Q: The target is a PTS EIIB type-1 domain-containing protein from Bacillota.

Target sequence: MAYKELARKIVENVGGKENVRSVVHCITRLRFKLKDEGKANTEVLKNMDGVVTVMKSGGQYQVVIGNHVPDVFEAVVKEGGFETSTSQSPEDDSNDSDQSLLSRAIDTI

Starting antibody Fv: VH: QVQLVQSGAEVKKPGASVKVSCKAFGYTSDIHLIHWVRQAPGQGLEWVGWIFILDGTTKYAQKFQGRVTMTRDTSISTAYMELSRLRSDDTAVYYCAREDLITDVLGLDVWGQGTMVTVSS VL: DIQMTQSPSSVSASVGDRVTIACRASQDIEKYLNWYQQRPGKAPQLLIYAATNLQSGVPSRFSGSGSGTDFTLTINSLQPEDFATYYCQQDGLRLLTFGGGTKLEIK

This is the structural model for those sequences.
Amino acid sequence: MAYKELARKIVENVGGKENVRSVVHCITRLRFKLKDEGKANTEVLKNMDGVVTVMKSGGQYQVVIGNHVPDVFEAVVKEGGFETSTSQSPEDDSNDSDQSLLSRAIDTI
Amino acid sequence: QVQLVQSGAEVKKPGASVKVSCKAFGYTSDIHLIHWVRQAPGQGLEWVGWIFILDGTTKYAQKFQGRVTMTRDTSISTAYMELSRLRSDDTAVYYCAREDLITDVLGLDVWGQGTMVTVSS
Amino acid sequence: DIQMTQSPSSVSASVGDRVTIACRASQDIEKYLNWYQQRPGKAPQLLIYAATNLQSGVPSRFSGSGSGTDFTLTINSLQPEDFATYYCQQDGLRLLTFGGGTKLEIK
Repeated sequence: MAYKELARKIVENVGGKENVRSVVHCITRLRFKLKDEGKANTEVLKNMDGVVTVMKSGGQYQVVIGNHVPDVFEAVVKEGGFETSTSQSPEDDSNDSDQSLLSRAIDTI
Repeated sequence: QVQLVQSGAEVKKPGASVKVSCKAFGYTSDIHLIHWVRQAPGQGLEWVGWIFILDGTTKYAQKFQGRVTMTRDTSISTAYMELSRLRSDDTAVYYCAREDLITDVLGLDVWGQGTMVTVSS
Repeated sequence: DIQMTQSPSSVSASVGDRVTIACRASQDIEKYLNWYQQRPGKAPQLLIYAATNLQSGVPSRFSGSGSGTDFTLTINSLQPEDFATYYCQQDGLRLLTFGGGTKLEIK
């Protein structure tokens, strides 16, 4: 897996797998919901090879990868042991899965 | 249709700096990279670095770290590359090129026409 | 650093020929390999992205193949406008490197 080491570093620097509530991706970004954003090492992530930048938007901690993101996401899920299916999260805010899907469609267009 | 237009040729002396501009036309979003790629006469392509237009984040090839600065002015859709402490082996055509981060198309899909920078005593 | 080794450095061919150009990465880059065409005096143009996908407007006589470390650009039924220099380029970790180029000349 070409992205195993990048994925390990990303999980570590978002505060470890225990700090991750959920992770999804759009066309170019990993979208984390973190328990405590203060545990994330934003400057380390911004300087990481394979990362474009970090953005905080819509209650999400977004790691911008580019169009490599499907392969990076797969590696991140494997490294953190995360579930890929989160269709009904009881603690999600009003802008959860539906707005995430719409945001991805708008970004594509 | 997206188009990149670069500033004109420059002649510089060793030790000087040069700042090349790259103006974008037909942009729909700031969610893209502008890469700078140079080509010495008769030689291949060499990546210099990129700038993310939305927030100004940069990444430079290690060879140029400490001598290159990439900036942008989103109000006029223009990216810049400044190279300092010029040497004769910096003589090259400097290209800007776009990588779109909205679609699943990879690579540098739009290129500027190039800017010749000549460094001679 | 991911090094890209491109071969041959030059090739002479005739109109109608089939030409194959190779590109090797020093480590696994999965599919994140692009090909560019550069005509004399012009900027490069994207031909193929992610190893196999033709950019819009590129004729179907161009094709790309490979994954991991070994990649190939193939031009079937060479046309006069195809005489140019071809570059591969990797983008596995947002630090781009180009191959040394392959100059395709008319025989």

A: All structures and binding effects discussed here come from computation rather than measurement.

Q: Numbering each chain sequentially, what do VH T57->S and VL Y32->W do together?

A: The variant ranks worse than the start. Serine in CDR-H2 keeps the hydrogen bond to target T53 but loses threonine's packing there. Tryptophan in CDR-L1 still lies against target Y3 and H68 and adds a hydrogen bond to Y3, but gives up tyrosine's packing and hydrogen bond with D71. Either loss could matter.

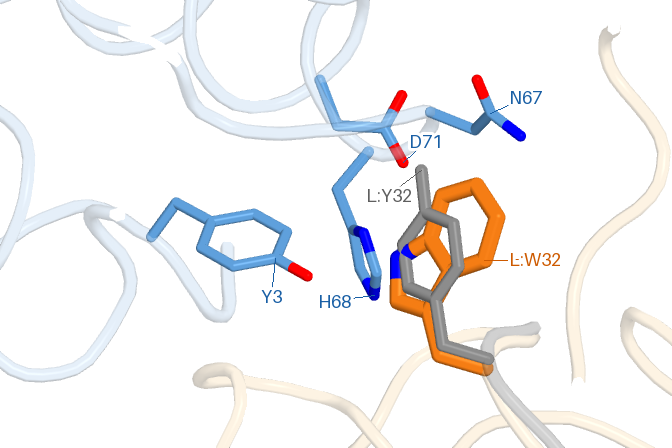
VL Y32->W near target Y3, H68 and D71, with the old side chain gray, the new one orange and target residues blue. Dashes in these pictures mark polar contacts in a single prediction; a bond that most other predictions lack is treated as absent in the text.

Q: What about VH D55->H in CDR-H2?

A: It is predicted to bind worse. Histidine touches target T53 and reaches M55, but lacks aspartate's hydrogen bond to T53. The added packing apparently fails to compensate.

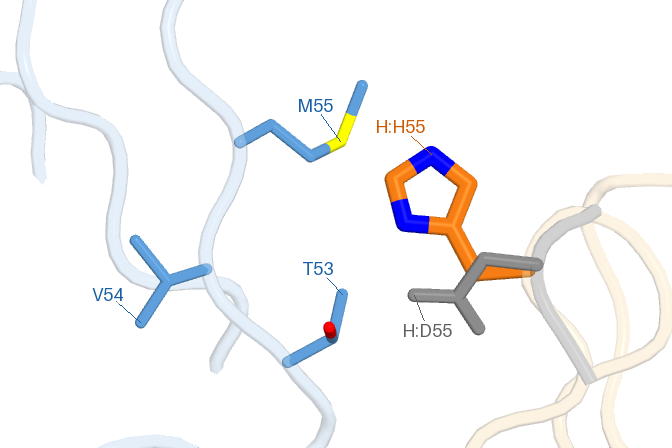
VH D55->H beside target T53, V54 and M55.

Q: And VH D55->N with VL Y32->F?

A: This pair ranks far worse. Asparagine retains the hydrogen bond to target T53 without the packing. Phenylalanine stays against target Y3 and H68 but, lacking a hydroxyl, loses D71. Contacts also shift elsewhere, including new ones from VH L101 to target G66 and N67, so the cause cannot be pinned on either substitution.

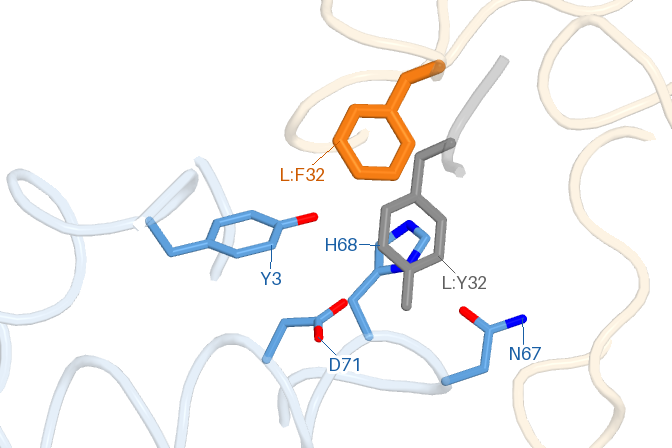
VL Y32->F with target Y3, N67, H68 and D71.

Q: What if VH D55->N comes with VH F52->S?

A: Binding is predicted to diminish sharply. VH F52 originally covers target V52 and T53, while VH D55 bonds to T53. Small, polar serine would plausibly leave that patch uncovered, but the variant cannot be placed reliably on the target, and neither substitution is isolated.

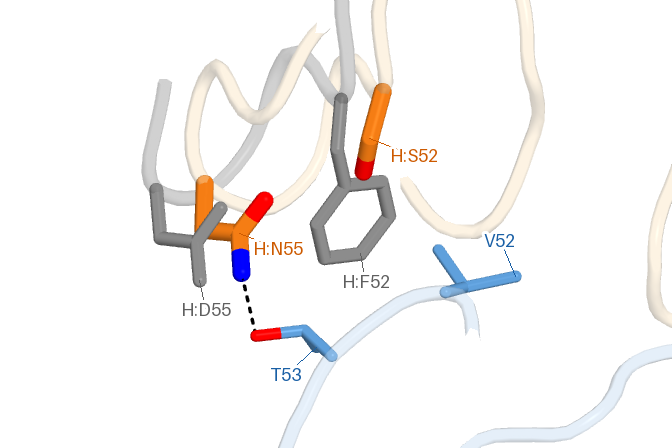
VH D55->N and F52->S near target V52 and T53.

Q: How do VH K59->T and VL R94->T fare?

A: They rank far worse, with no trustworthy bound arrangement. The CDR-H2 lysine forms a salt bridge with target D49 and a hydrogen bond to the N47 backbone. The CDR-L3 arginine rests against target G50 and H68 and bonds to H68. Threonines are probably too short to replace them.

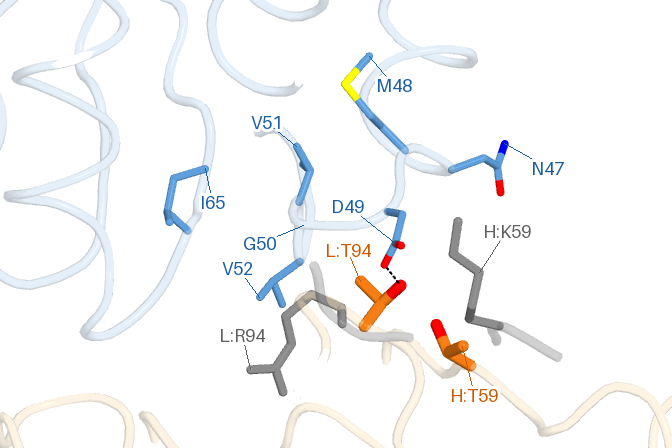
VH K59->T and VL R94->T around target N47, D49 and G50.

Q: What does VL Y32->T do?

A: It is predicted to bind far worse. Its placement is uncertain, but threonine seems unlikely to span target Y3, H68 and D71 as tyrosine's ring and hydroxyl do.

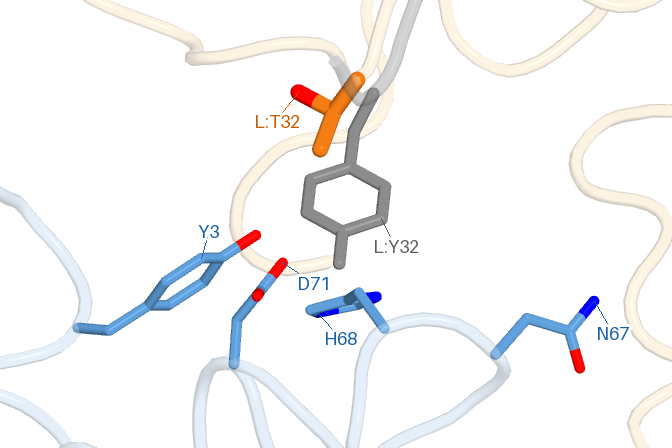
VL Y32->T beside target Y3, H68 and D71.

Q: And VH K59->Q?

A: Predicted binding is greatly diminished, and no dependable complex emerges. Glutamine could in principle donate a hydrogen bond to the target N47 backbone, but cannot form a salt bridge with D49, which suggests that lysine's charge matters.

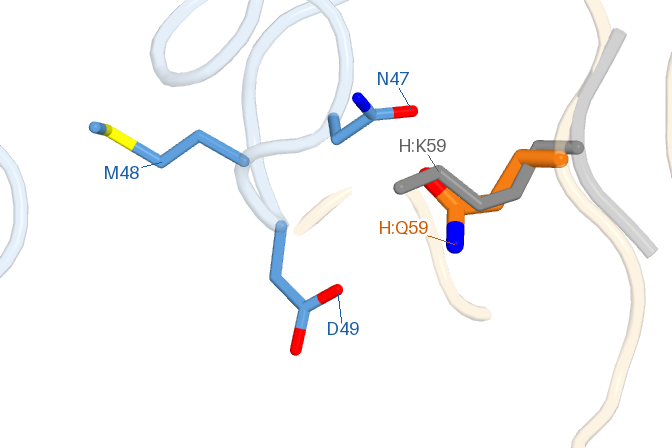
VH K59->Q near target N47, M48 and D49.

Q: What happens with VL L93->D in CDR-L3?

A: It ranks far worse. The backbone hydrogen bond with target G50 survives, but leucine's packing against Y3, D49 and G50 disappears. Aspartate offers little nonpolar surface and may be repelled by target D49. A new contact between VH L101 and target T28 does not make up for this.

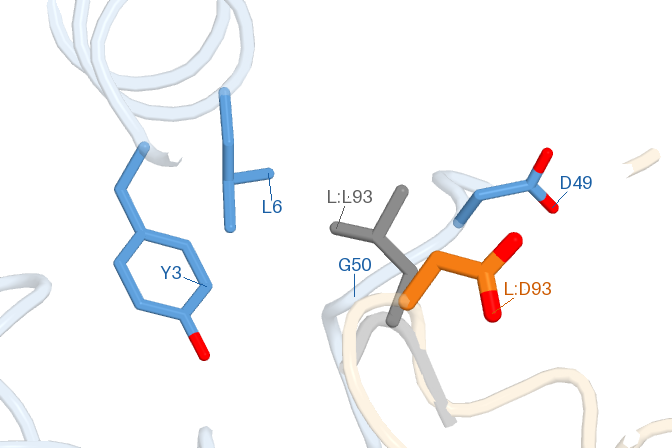
VL L93->D among target Y3, L6, D49 and G50.

Q: How about VH K59->H?

A: This variant is predicted to bind far worse, and its contacts cannot be assigned with confidence. Histidine is shorter than lysine and mostly neutral, so it probably cannot maintain the links to target N47 and D49.

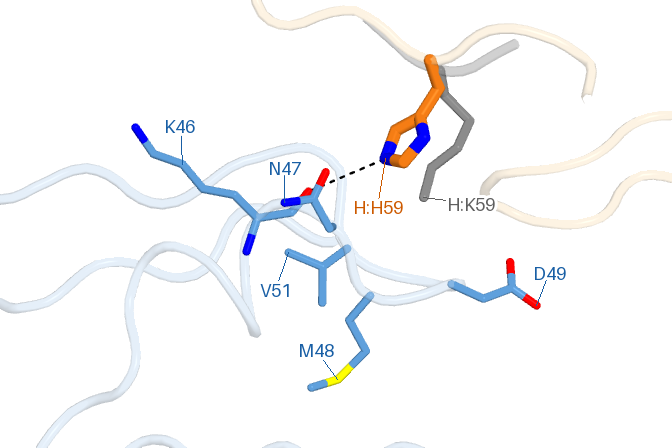
VH K59->H near target K46, N47 and D49.

Q: And VL R94->S?

A: It ranks far worse, again without a reliable complex. Serine likely falls short of target G50 and H68, where arginine's long side chain supplies packing and a hydrogen bond to H68. The start remains the best design so far.

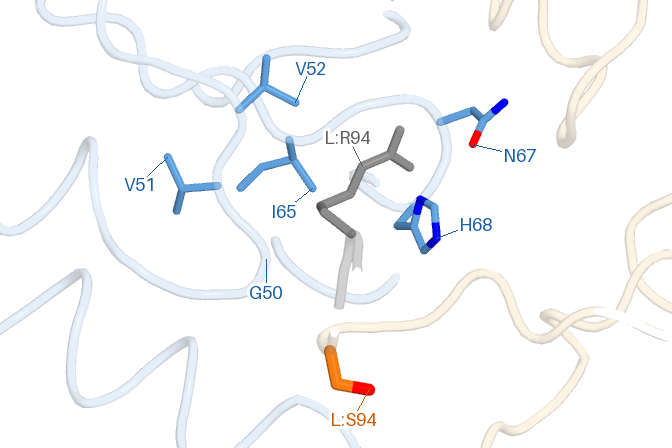
VL R94->S, laid onto the earlier design's pose, near target G50, N67 and H68.

Q: What does VL E30->S in CDR-L1 do?

A: It is predicted to boost binding and becomes the best design so far. Glutamate touches target A2 and Y3 and bonds to the A2 backbone, but sits close to the negative D71. Serine trades those contacts for a hydrogen bond to D71, and VH L101 gains contact with target T28. Relief of charge repulsion is a likely reason for the gain.

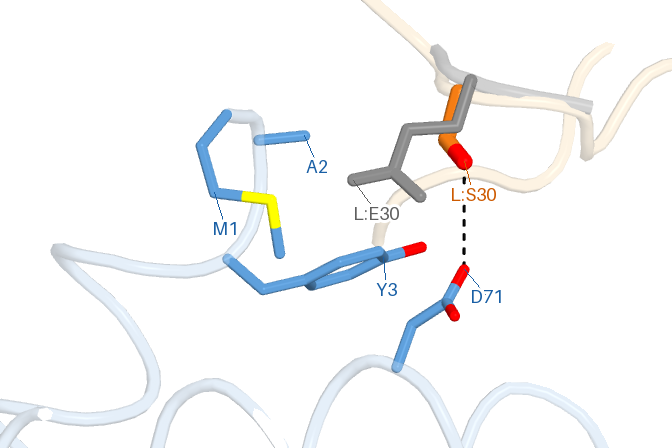
VL E30->S with target A2, Y3 and D71.

Q: Keeping that serine, what about VH I102->F in CDR-H3?

A: It ranks about the same and is not kept. Isoleucine only grazes target I27, while phenylalanine settles against target S97 with no evident benefit.

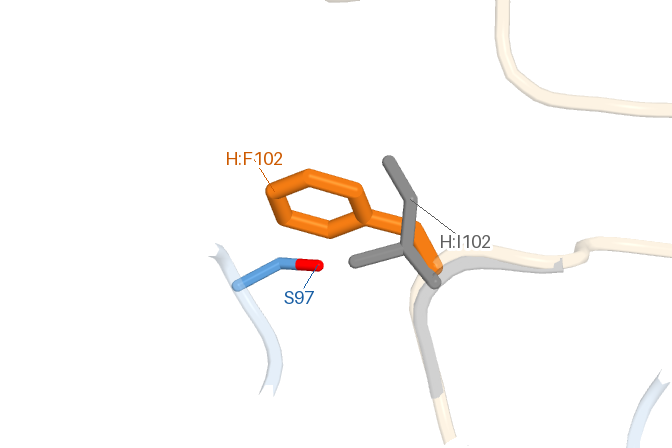
VH I102->F near target S97, with the old binder laid onto the new pose.

Q: And VL D28->L in CDR-L1?

A: Predicted binding is essentially unchanged, so aspartate stays. It merely brushes target M1 and A2, and leucine finds no lasting contact, as suits a peripheral position.

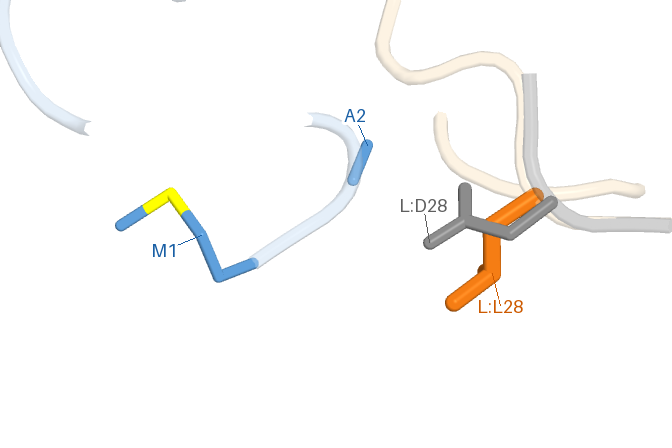
VL D28->L beside target M1 and A2.

Q: How does VH L106->F in CDR-H3 fare?

A: It ranks roughly level with the best design so far, and leucine stays. Either side chain leans on target N67, so the larger ring seems to add little.

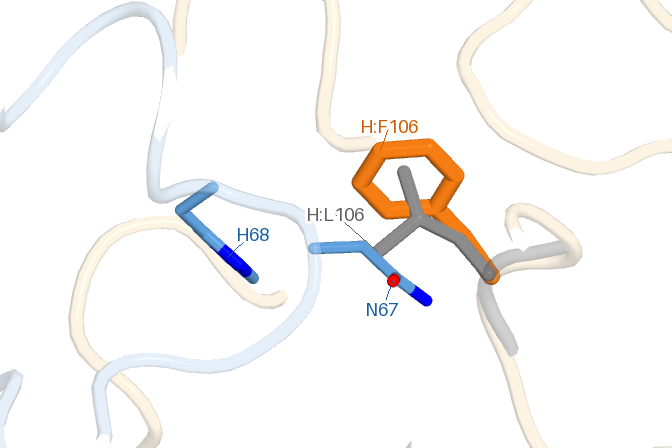
VH L106->F near target N67 and H68.

Q: What about VH I102->N with VH D104->T?

A: The pair is predicted to bind better, and both substitutions are carried forward. Before and after, VH position 102 just skims target I27, and position 104 skims I27 and N67. VH L101 gains packing on target V52, perhaps through an adjustment of CDR-H3. The substituted residues' own contacts do not explain the gain, and neither can take sole credit.

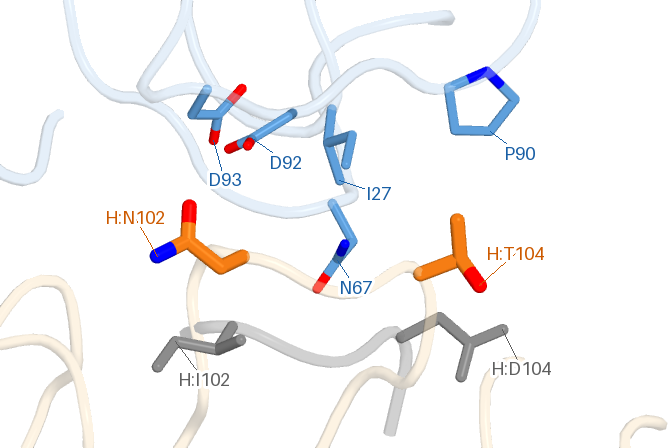
VH I102->N and D104->T with target I27, N67, D92 and D93.

Q: On that background, what does VH T103->I do?

A: The ranking hardly moves, so threonine is retained. Both residues bond to target N67 through their backbone, which may be why the side chain matters little.

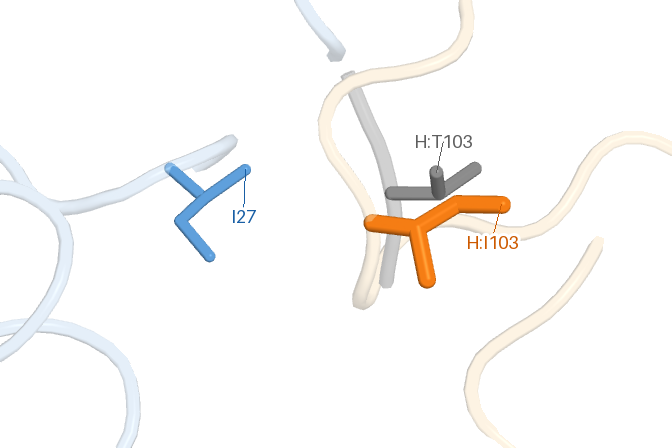
VH T103->I beside target I27.

Q: And VH W50->F with VL Y32->K?

A: Together they are predicted to diminish binding greatly. Phenylalanine in CDR-H2 preserves contact with target V52. Lysine still lies along target Y3 and H68 and replaces tyrosine's contacts to D71 with a salt bridge. Elsewhere, VH K59 leaves target N47 and D49 for the M48 and V51 backbones, VH L101 loses a backbone bond to target T28, and VH V105 gains one to target N67. These shifts may outweigh the new salt bridge, though either substitution could be responsible.

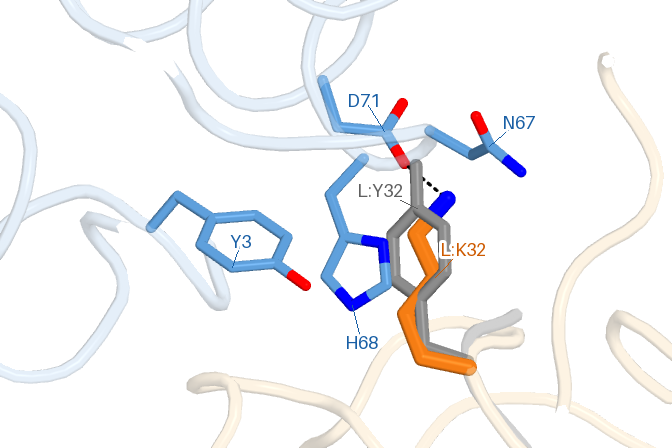
VL Y32->K near target Y3, H68 and D71.

Q: What happens with VH I31->Y in CDR-H1?

A: It ranks better and is kept. Isoleucine has no consistent contact with the target, whereas tyrosine hydrogen-bonds to target T28 and R29 and lies against R29. Its reach and polar tip appear to extend the interface, even though VH L101 loses contact with target V52.

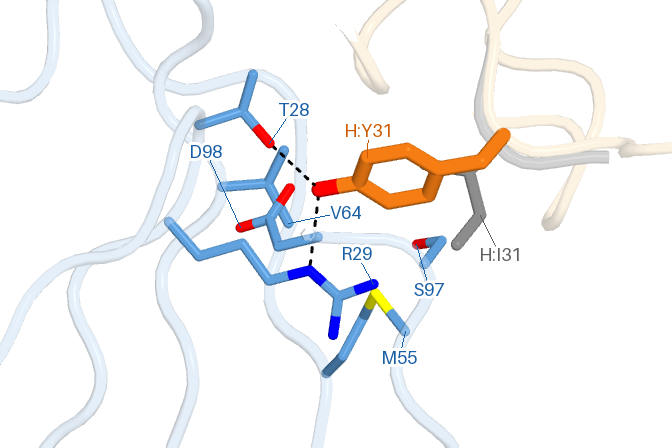
VH I31->Y with target T28, R29, M55 and V64.

Q: Which design is best overall?

A: The one combining VL E30->S with VH I31->Y, I102->N and D104->T. It is predicted to bind far better than the start, with a confidently modelled interface.

Final design: VH: QVQLVQSGAEVKKPGASVKVSCKAFGYTSDYHLIHWVRQAPGQGLEWVGWIFILDGTTKYAQKFQGRVTMTRDTSISTAYMELSRLRSDDTAVYYCAREDLNTTVLGLDVWGQGTMVTVSS VL: DIQMTQSPSSVSASVGDRVTIACRASQDISKYLNWYQQRPGKAPQLLIYAATNLQSGVPSRFSGSGSGTDFTLTINSLQPEDFATYYCQQDGLRLLTFGGGTKLEIK

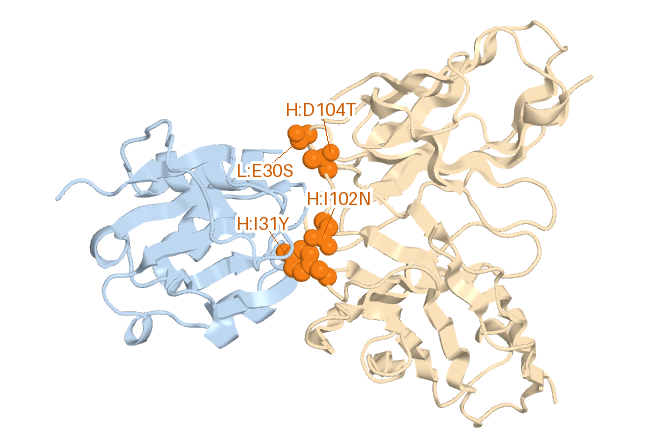
The whole final complex, with the target pale blue, the binder pale orange and side chains that differ from the start as orange spheres.

Q: What does this target want from a binder?

A: In VL, the predictions favor tyrosine at 32 to span target Y3, H68 and D71, nonpolar leucine at 93 against target Y3, D49 and G50, and long arginine at 94 reaching target G50 and H68. Small, neutral serine is preferred at VL 30. Its bond to target D71 does not persist in the final model, so avoiding negative charge there may matter more.

In VH, they favor positive lysine at 59 for target D49, aspartate at 55 bonding to target T53, and tyrosine at 31 for target T28 and R29. Aromatic VH W50 and F52 cover target V52, though their importance rests on paired substitutions. CDR-H3 meets target T28 and N67, tolerates some side-chain variation, and does better with VH N102 and T104 together.

The predictions argue against shortening VL Y32 or R94, neutralizing VH K59, or placing an acid at VL 93.